# Design review: a minibinder against a DUF6292 domain-containing protein

A loop aspartate stands out at this site on the DUF6292 domain-containing protein from Actinomycetota. The starting design, a helical minibinder of 76 residues, meets its charge with a lysine and hydrogen-bonds to both its side chain and its backbone.

Target sequence: MTDHREPLEHPDSWVDAARNYMTQSVHALLQRGLGIDRSWLDPSDPRDATVVLADTRALVWDEVTGWRIGRFGSGAQGVRTALEGAVHLGGGPLPPPAELARRVARGTAGPRREYRSYADSDGFDEVLRRY

Starting binder sequence: SGFKKVFELAIAFLKKYAGKMTEQEISDVGWGAQAFYRKQKEKLKGNPKKRRKLRASFHEFQRELQKVYAKRKRRR

The predicted pose of the binder on its target:
């Protein structure tokens, strides 16, 4: 039972493809002075990941809607995270980690957008894996 | 197709036993369901109708898992 600020390797290689992006995103958040309690990679379809902040908020990323932030309600490895009062940060489905961190620090708030269809063959997985 | 029954059984199992399970055991059910989902999705390559049904069944399971887990977390 170990809490990790960076996400651990996931046994499903499809889900694990998000690990490097999430690790870099965690580092960008830390560079901005945001305290991080733990993070993890969630299941797929859409691939999902969670970063719990030290200040009771959490960030959730998914490959369709990008990043959102709210108060941490519930969630764990393998269990979809529930946020209270979630707002979307914008920046697309894969904003650069520094841009994500800037949007969090600025208090960016916007509507939910679906940037891509789950069924599309659009090269997203290749871009994600290059991080 | 038997994938729907697998998810229905997993949901029924969680509803019956989650109160007696650790957080790690509940998370492990999620991981197992993920692995099963991925295997079924690959087997159904080229069959978009069945893939949509598979995804719907998996999402229903995910919602139920989230509910079960949330109930345990609120009691801390």
């Amino acid at each position: 039972m170990t809490d990790h600020r960076e996400p651990l390797e996931h046994p499903d290689s499809w889900v694990d493809a998000a690990r490097n992006y999430m690790t870099q995103s965690v580092h960008a958040l830390l560079q901005r002075g945001l305290g991080i309690d733990r993070s993890w990679l969630d299941p797929s379809d859409p691939r999902d990941a969670t970063v719990v902040l030290a200040d009771t908020r959490a960030l959730v990323w998914d490959e369709v809607t990008g990043w959102r932030i709210g108060r941490f309600g519930s969630g764990a490895q393998g269990v979809r995270t529930a946020l209270e009062g979630a707002v979307h940060l914008g920046g697309g489905p894969l904003p650069p980690p520094a841009e994500l961190a800037r949007r969090v620090a600025r208090g960016t708030a916007g509507p939910r957008r679906e940037y891509r269809s789950y069924a599309d063959s659009d090269g997203f997985d290749e871009v994600l894996r290059r991080y | 197709s038997g994938f729907k029954k697998v998810f229905e059984l997993a949901i029924a199992f969680l509803k019956k036993y989650a109160g007696k399970m650790t957080e790690q055991e509940i998370s492990d059910v999620g991981w197992g369901a993920q692995a099963f989902y991925r295997k079924q999705k690959e087997k159904l390559k080229g069959n978009p109708k069945k893939r949509r049904k598979l995804r719907a069944s998996f999402h229903e399971f995910q919602r139920e898992l989230q509910k079960v887990y949330a109930k345990r977390k609120r009691r801390r």

That aspartate is target D45. Binder helices 2 and 3 also reach its neighbours P43 and S44, the segment around D12 and W14, the loop from G75 to T81, and Y118. All structures and binding outcomes here are computed predictions, so experiments could tell a different story. Each round mutates the parent sequence, meaning the best design so far, and is compared with it.

## The G75–T81 loop

Round 1 tries G30K, and predicted binding is much weaker. Binder G30, in helix 2, only grazes target G78, and the lysine variant has no reliably modelled bound position. Glycine has no side chain, so it may let the helix approach the loop more closely than a long, charged residue can.

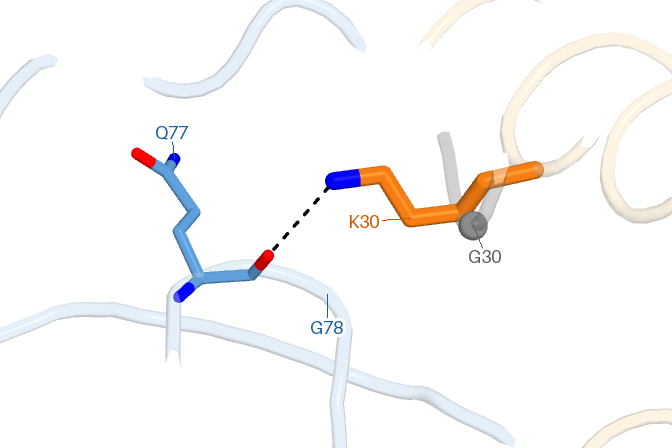
G30K beside target Q77 and G78, with the old side chain in gray, the new one in orange and target residues in blue. The close-ups each come from a single predicted structure, whose polar contacts are dashed; the description keeps to bonds found in a majority of the models.

In round 2, L65P+Q66I+A70G weakens predicted binding. In helix 3 of the parent, L65 rests on target V79, Q66 hydrogen-bonds to the backbone of target R80 and T81, and A70 brushes target S74. The variant's placement is uncertain. Proline and glycine tend to destabilize helices, and an isoleucine side chain cannot hydrogen-bond, so any of these mutations could contribute.

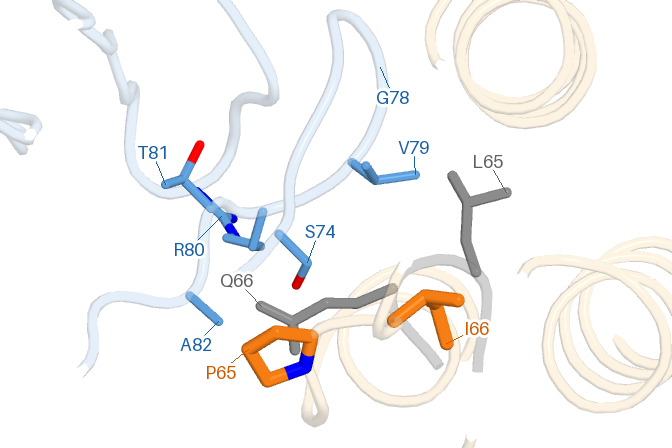
Q66I and L65P with target V79, R80 and T81.

G30H, in round 3, makes predicted binding far weaker. An imidazole ring replaces the glycine next to target G78, and no dependable complex emerges. Histidine and lysine differ in shape and usual charge, which suggests that their shared problem is bulk.

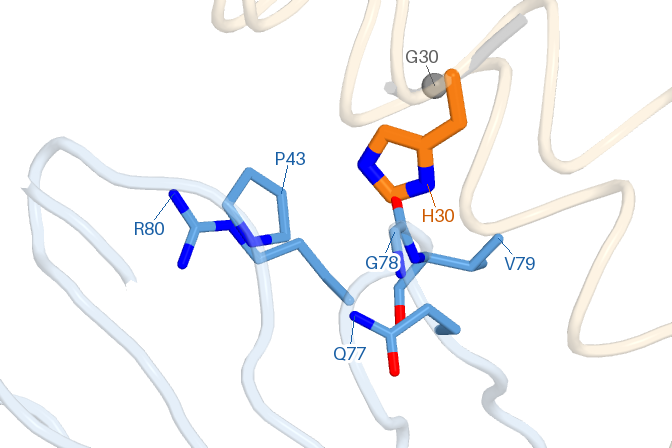
G30H near target Q77, G78 and V79, with the variant overlaid on the parent's pose.

Round 4 introduces Q66Y, with much weaker predicted binding. The binder's glutamine lies against target R80 while bonding to the loop backbone, whereas the tyrosine variant cannot be placed with confidence. Tyrosine can hydrogen-bond too, but its rigid ring probably holds the hydroxyl away from where the amide sits.

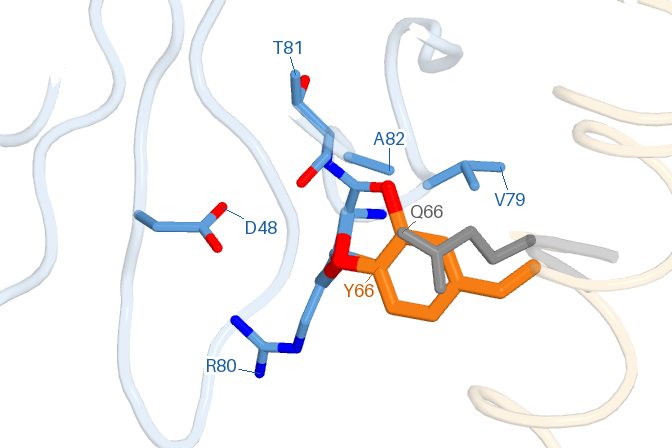
Q66Y with target R80, T81 and A82.

## The polar patch around D12 and S44

With Q34K+R38F+Q62D in round 5, predicted binding becomes far weaker. In the parent, Q34 hydrogen-bonds to target D12 and S44, R38 leans on target W14, and Q62 bonds to target R80. A lysine near D12 and an aspartate near R80 look complementary in charge, yet no trustworthy bound arrangement results. The glutamines' ability to both donate and accept hydrogen bonds may matter more, although no mutation is isolated here.

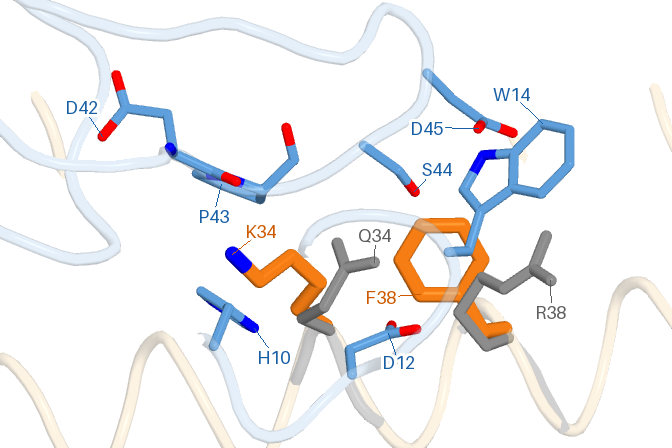
Q34K and R38F overlaid on the parent's pose, near target D12, W14 and S44.

## V79 and the adjoining backbone

Round 6 makes the single mutation L65E, and predicted binding is much weaker. The binder's leucine covers target V79, and the glutamate variant's placement is unresolved. The likely cost is trading a hydrophobic contact for a carboxylate that would shed water with no polar partner in the valine side chain.

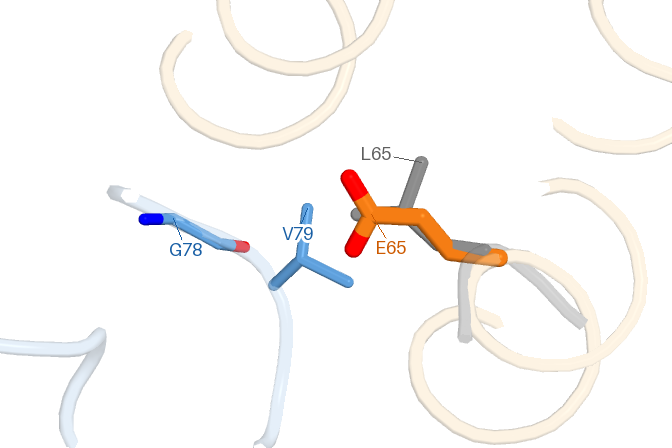
L65E superimposed on the parent's pose, beside target G78 and V79.

Q66H in round 7 also gives far weaker predicted binding. The modelled complex is too uncertain to show whether histidine replaces the bonds to target R80 and T81. Together with Q66Y, this suggests that the loop backbone suits the reach and flexibility of glutamine better than a polar ring.

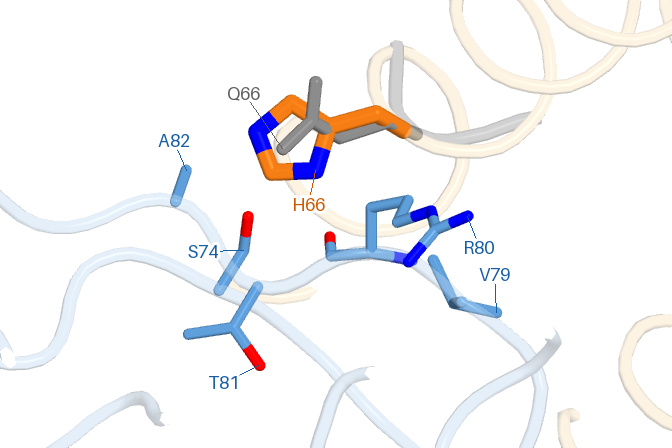
Q66H laid over the parent's pose, with target V79, R80 and T81.

## The D42–D45 stretch and Y118

Round 8 combines Y37R+H59F+Y69I, leaving predicted binding much weaker. In the parent, Y37 packs against and hydrogen-bonds to target D45, H59 bonds to that residue's backbone, and Y69 covers target G75, A76 and V79. Arginine could in principle pair with D45, but the variant has no convincing docked position. Losing either tyrosine's broad surface or adding the phenylalanine could be responsible.

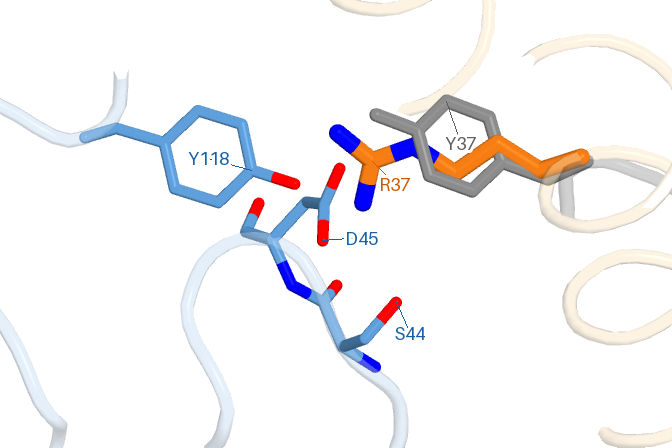
Y37R overlaid on the parent's pose, near target S44, D45 and Y118.

Round 9 tests F58Y, and predicted binding is stronger. This helix 3 residue makes only glancing contact with target P43 and S44 both before and after, so its own contacts do not explain the gain. A hydroxyl may simply suit these polar surroundings. F58Y is carried into the parent sequence, whose model now also shows hydrogen bonds from binder W31 to target D42, binder R55 to target Y118, and binder Q62 to the backbone of target S44.

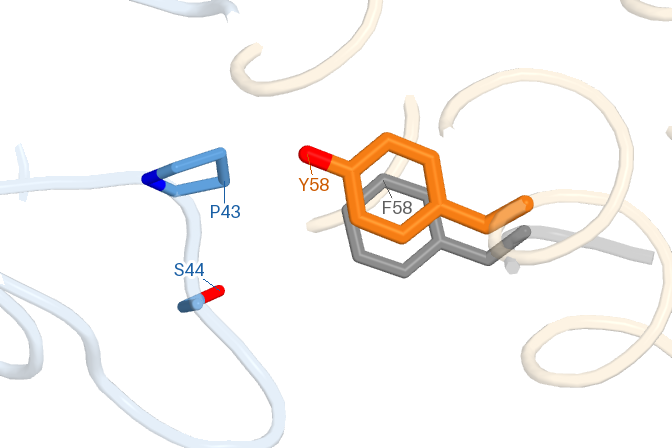
F58Y beside target P43 and S44.

In round 10, W31H+Y37N+R55F yields weaker predicted binding than the new parent. Binder H31 keeps the bond to target D42 but lies against G78 instead of P11 and Q77. Binder N37 bonds to target D45 without the tyrosine's packing, and F55 contacts target Y118 and A119 without the arginine's hydrogen bond.

Elsewhere, binder R38 loses contact with target D12, while binder Y58 and H59 gain bonds to target S44 and Y118 respectively, and Q66 reaches target A82. These gains apparently do not offset the losses.

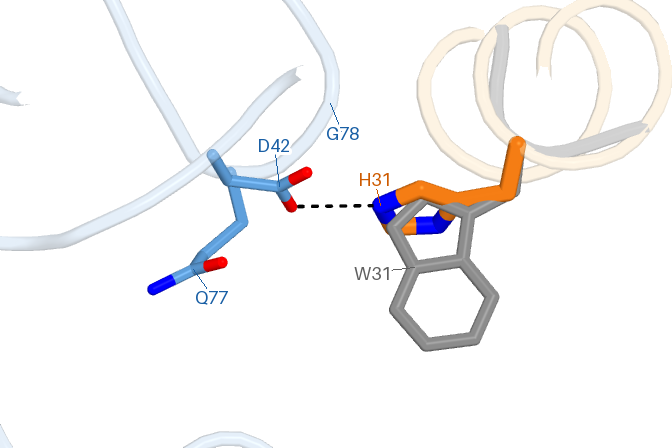
W31H with target D42, Q77 and G78, the parent binder overlaid on the variant's pose.

R55F+Y58V+L65I, in round 11, weakens predicted binding. Binder F55 sits against target D45 and Y118 but gives up the hydrogen bond to Y118. The short V58 has no consistent target contact, while I65 still meets target V79. The lost polar groups may matter, as may placing β-branched residues in a helix, and this round cannot separate them.

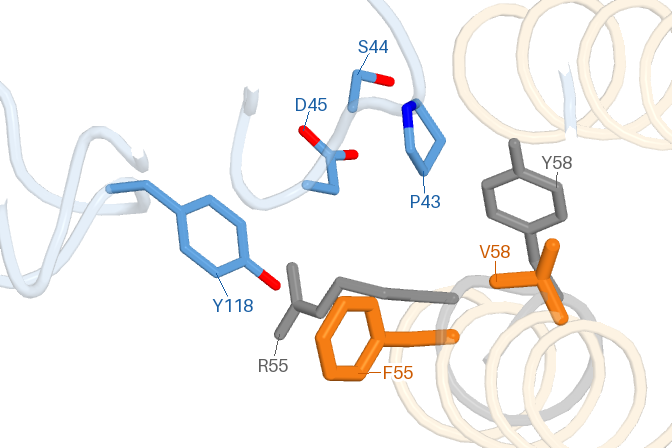
R55F and Y58V with target P43, S44, D45 and Y118.

Round 12 tries R55W alone, and predicted binding is weaker. The tryptophan retains both packing and hydrogen bonding with target Y118 and adds a bond to the backbone of target D45, so the contacts do not account for the result. Arginine's positive charge may help near that aspartate, which would also fit the rounds containing R55F.

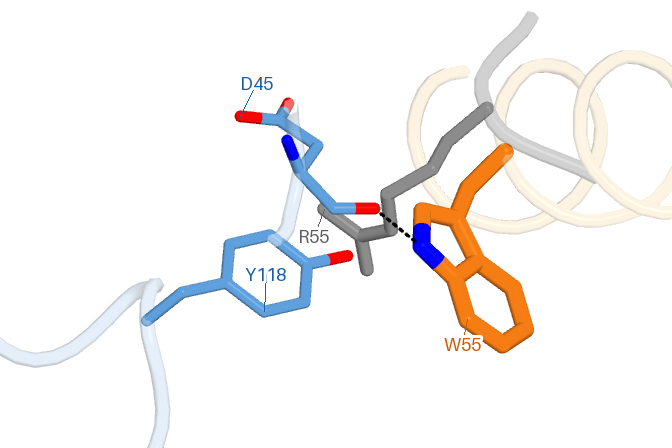
R55W beside target D45 and Y118.

## Helix 3 along S74–R80

For L65V+Q66A+Y69I in round 13, predicted binding is far weaker. Binder V65 still touches target V79, but A66 loses the bond to the backbone of target R80 and merely brushes S74. Binder I69 only skims the target surface that tyrosine covers at S74, G75, A76 and V79. Together, the smaller side chains seem to loosen the hold of helix 3 on the loop.

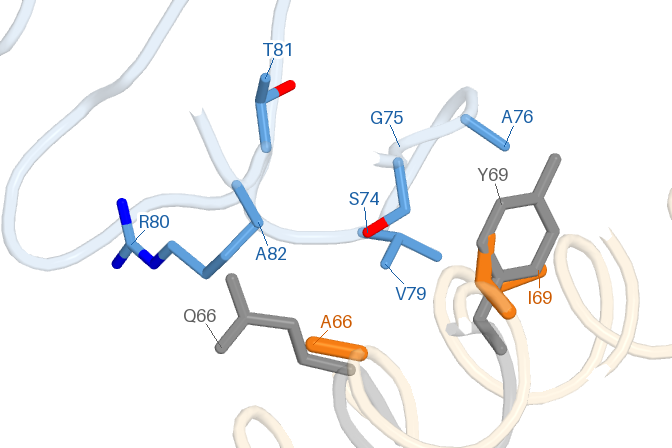
Y69I and Q66A with target S74, G75, V79 and R80.

Round 14 brings Q62T and much weaker predicted binding. Binder Q62 spans separate parts of the target, bonding to the S44 backbone while lying against R80. Threonine loses the bond and scarcely reaches R80, and binder R38 also loses its packing on target D12. Threonine is still polar, so its shorter reach is the probable cause.

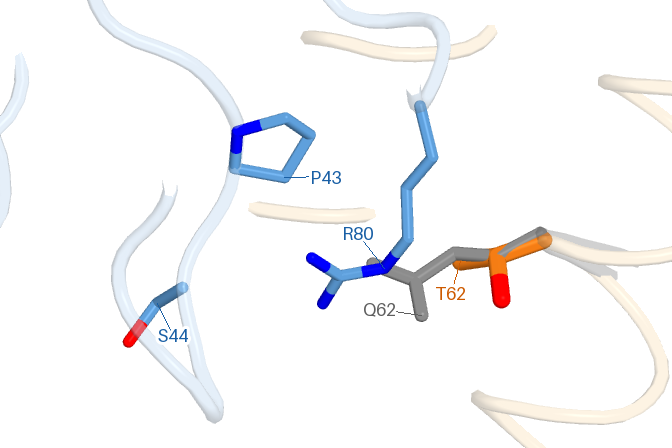
Q62T with target P43, S44 and R80.

## Helix 2 between Q77 and D12

In round 15, W31L+H59S+L65M makes predicted binding much stronger. Binder L31 stays against target Q77 but gives up the tryptophan's contacts with P11 and D42. Binder S59 has no lasting target contact, dropping the bond to the D45 backbone, and M65 keeps the packing on target V79. Meanwhile, binder Q34 gains a hydrogen bond to target S44.

Smaller residues at 31 and 59, or a more flexible one at 65, may let the helices settle better, but none can be credited alone. All three mutations enter the parent sequence.

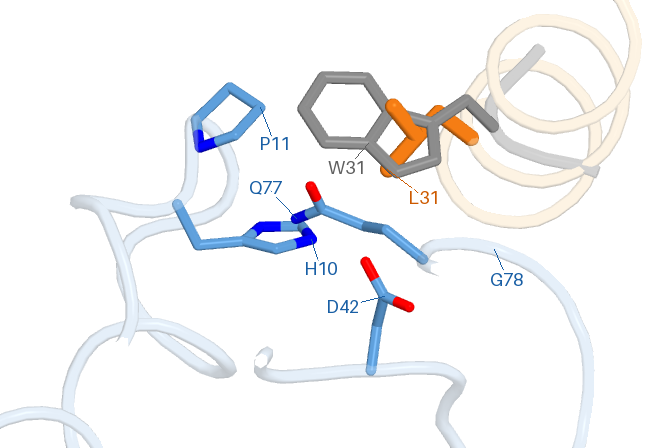
W31L with target P11, D42 and Q77.

Round 16 applies Q34Y+Q62V+M65L, and predicted binding turns far weaker. In the parent, Q34 bonds to target D12 and S44, Q62 bonds to target R80 and the S44 backbone, and M65 rests on target V79. The variant cannot be positioned reliably. Since leucine at 65 is compatible with earlier parents, the glutamine replacements are the likelier cause.

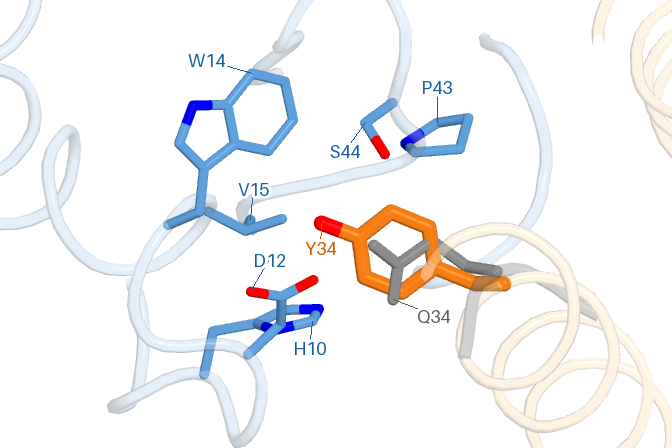
Q34Y superimposed on the parent's pose, near target D12, W14 and S44.

## The whole interface

The best design is the round 15 variant, carrying W31L+F58Y+H59S+L65M relative to the start. Its predicted binding is much stronger than the starting design's, and its interface is modelled with confidence.

Final binder sequence: SGFKKVFELAIAFLKKYAGKMTEQEISDVGLGAQAFYRKQKEKLKGNPKKRRKLRASYSEFQREMQKVYAKRKRRR

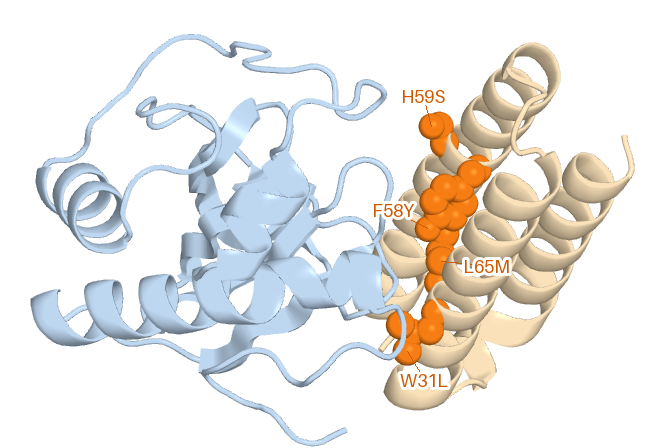
The final complex, with the target in pale blue, the binder in pale orange and the side chains that differ from the start as orange spheres.

The predictions favor a binder with glutamines at 34, 62 and 66, whose amides reach target D12, S44, R80 and the R80–T81 backbone. Single mutations support this at 62 and 66, while the evidence at 34 comes from combinations. Tyrosine is preferred to phenylalanine at binder position 58, and in the final model it bonds to the backbone of target S44.

Around this polar centre, the best design holds target D45 with Y37 and K41, target D12 and W14 with R38, and target Y118 with R55. Along the target's G75–T81 loop, it places L31 on Q77, M65 on V79 and the broad ring of Y69 over G75 and A76, while S27 bonds to the Q77 backbone. Binder S27 and K41 are never varied, and L31, S59 and M65 are supported only as a set.

The predictions argue against bulk at binder position 30, a negative charge at 65, rings at 55 or 66, and a short side chain at 62. They favor keeping the glycine, the long amides and the hydrophobic cover on target V79 over adding contacts for their own sake.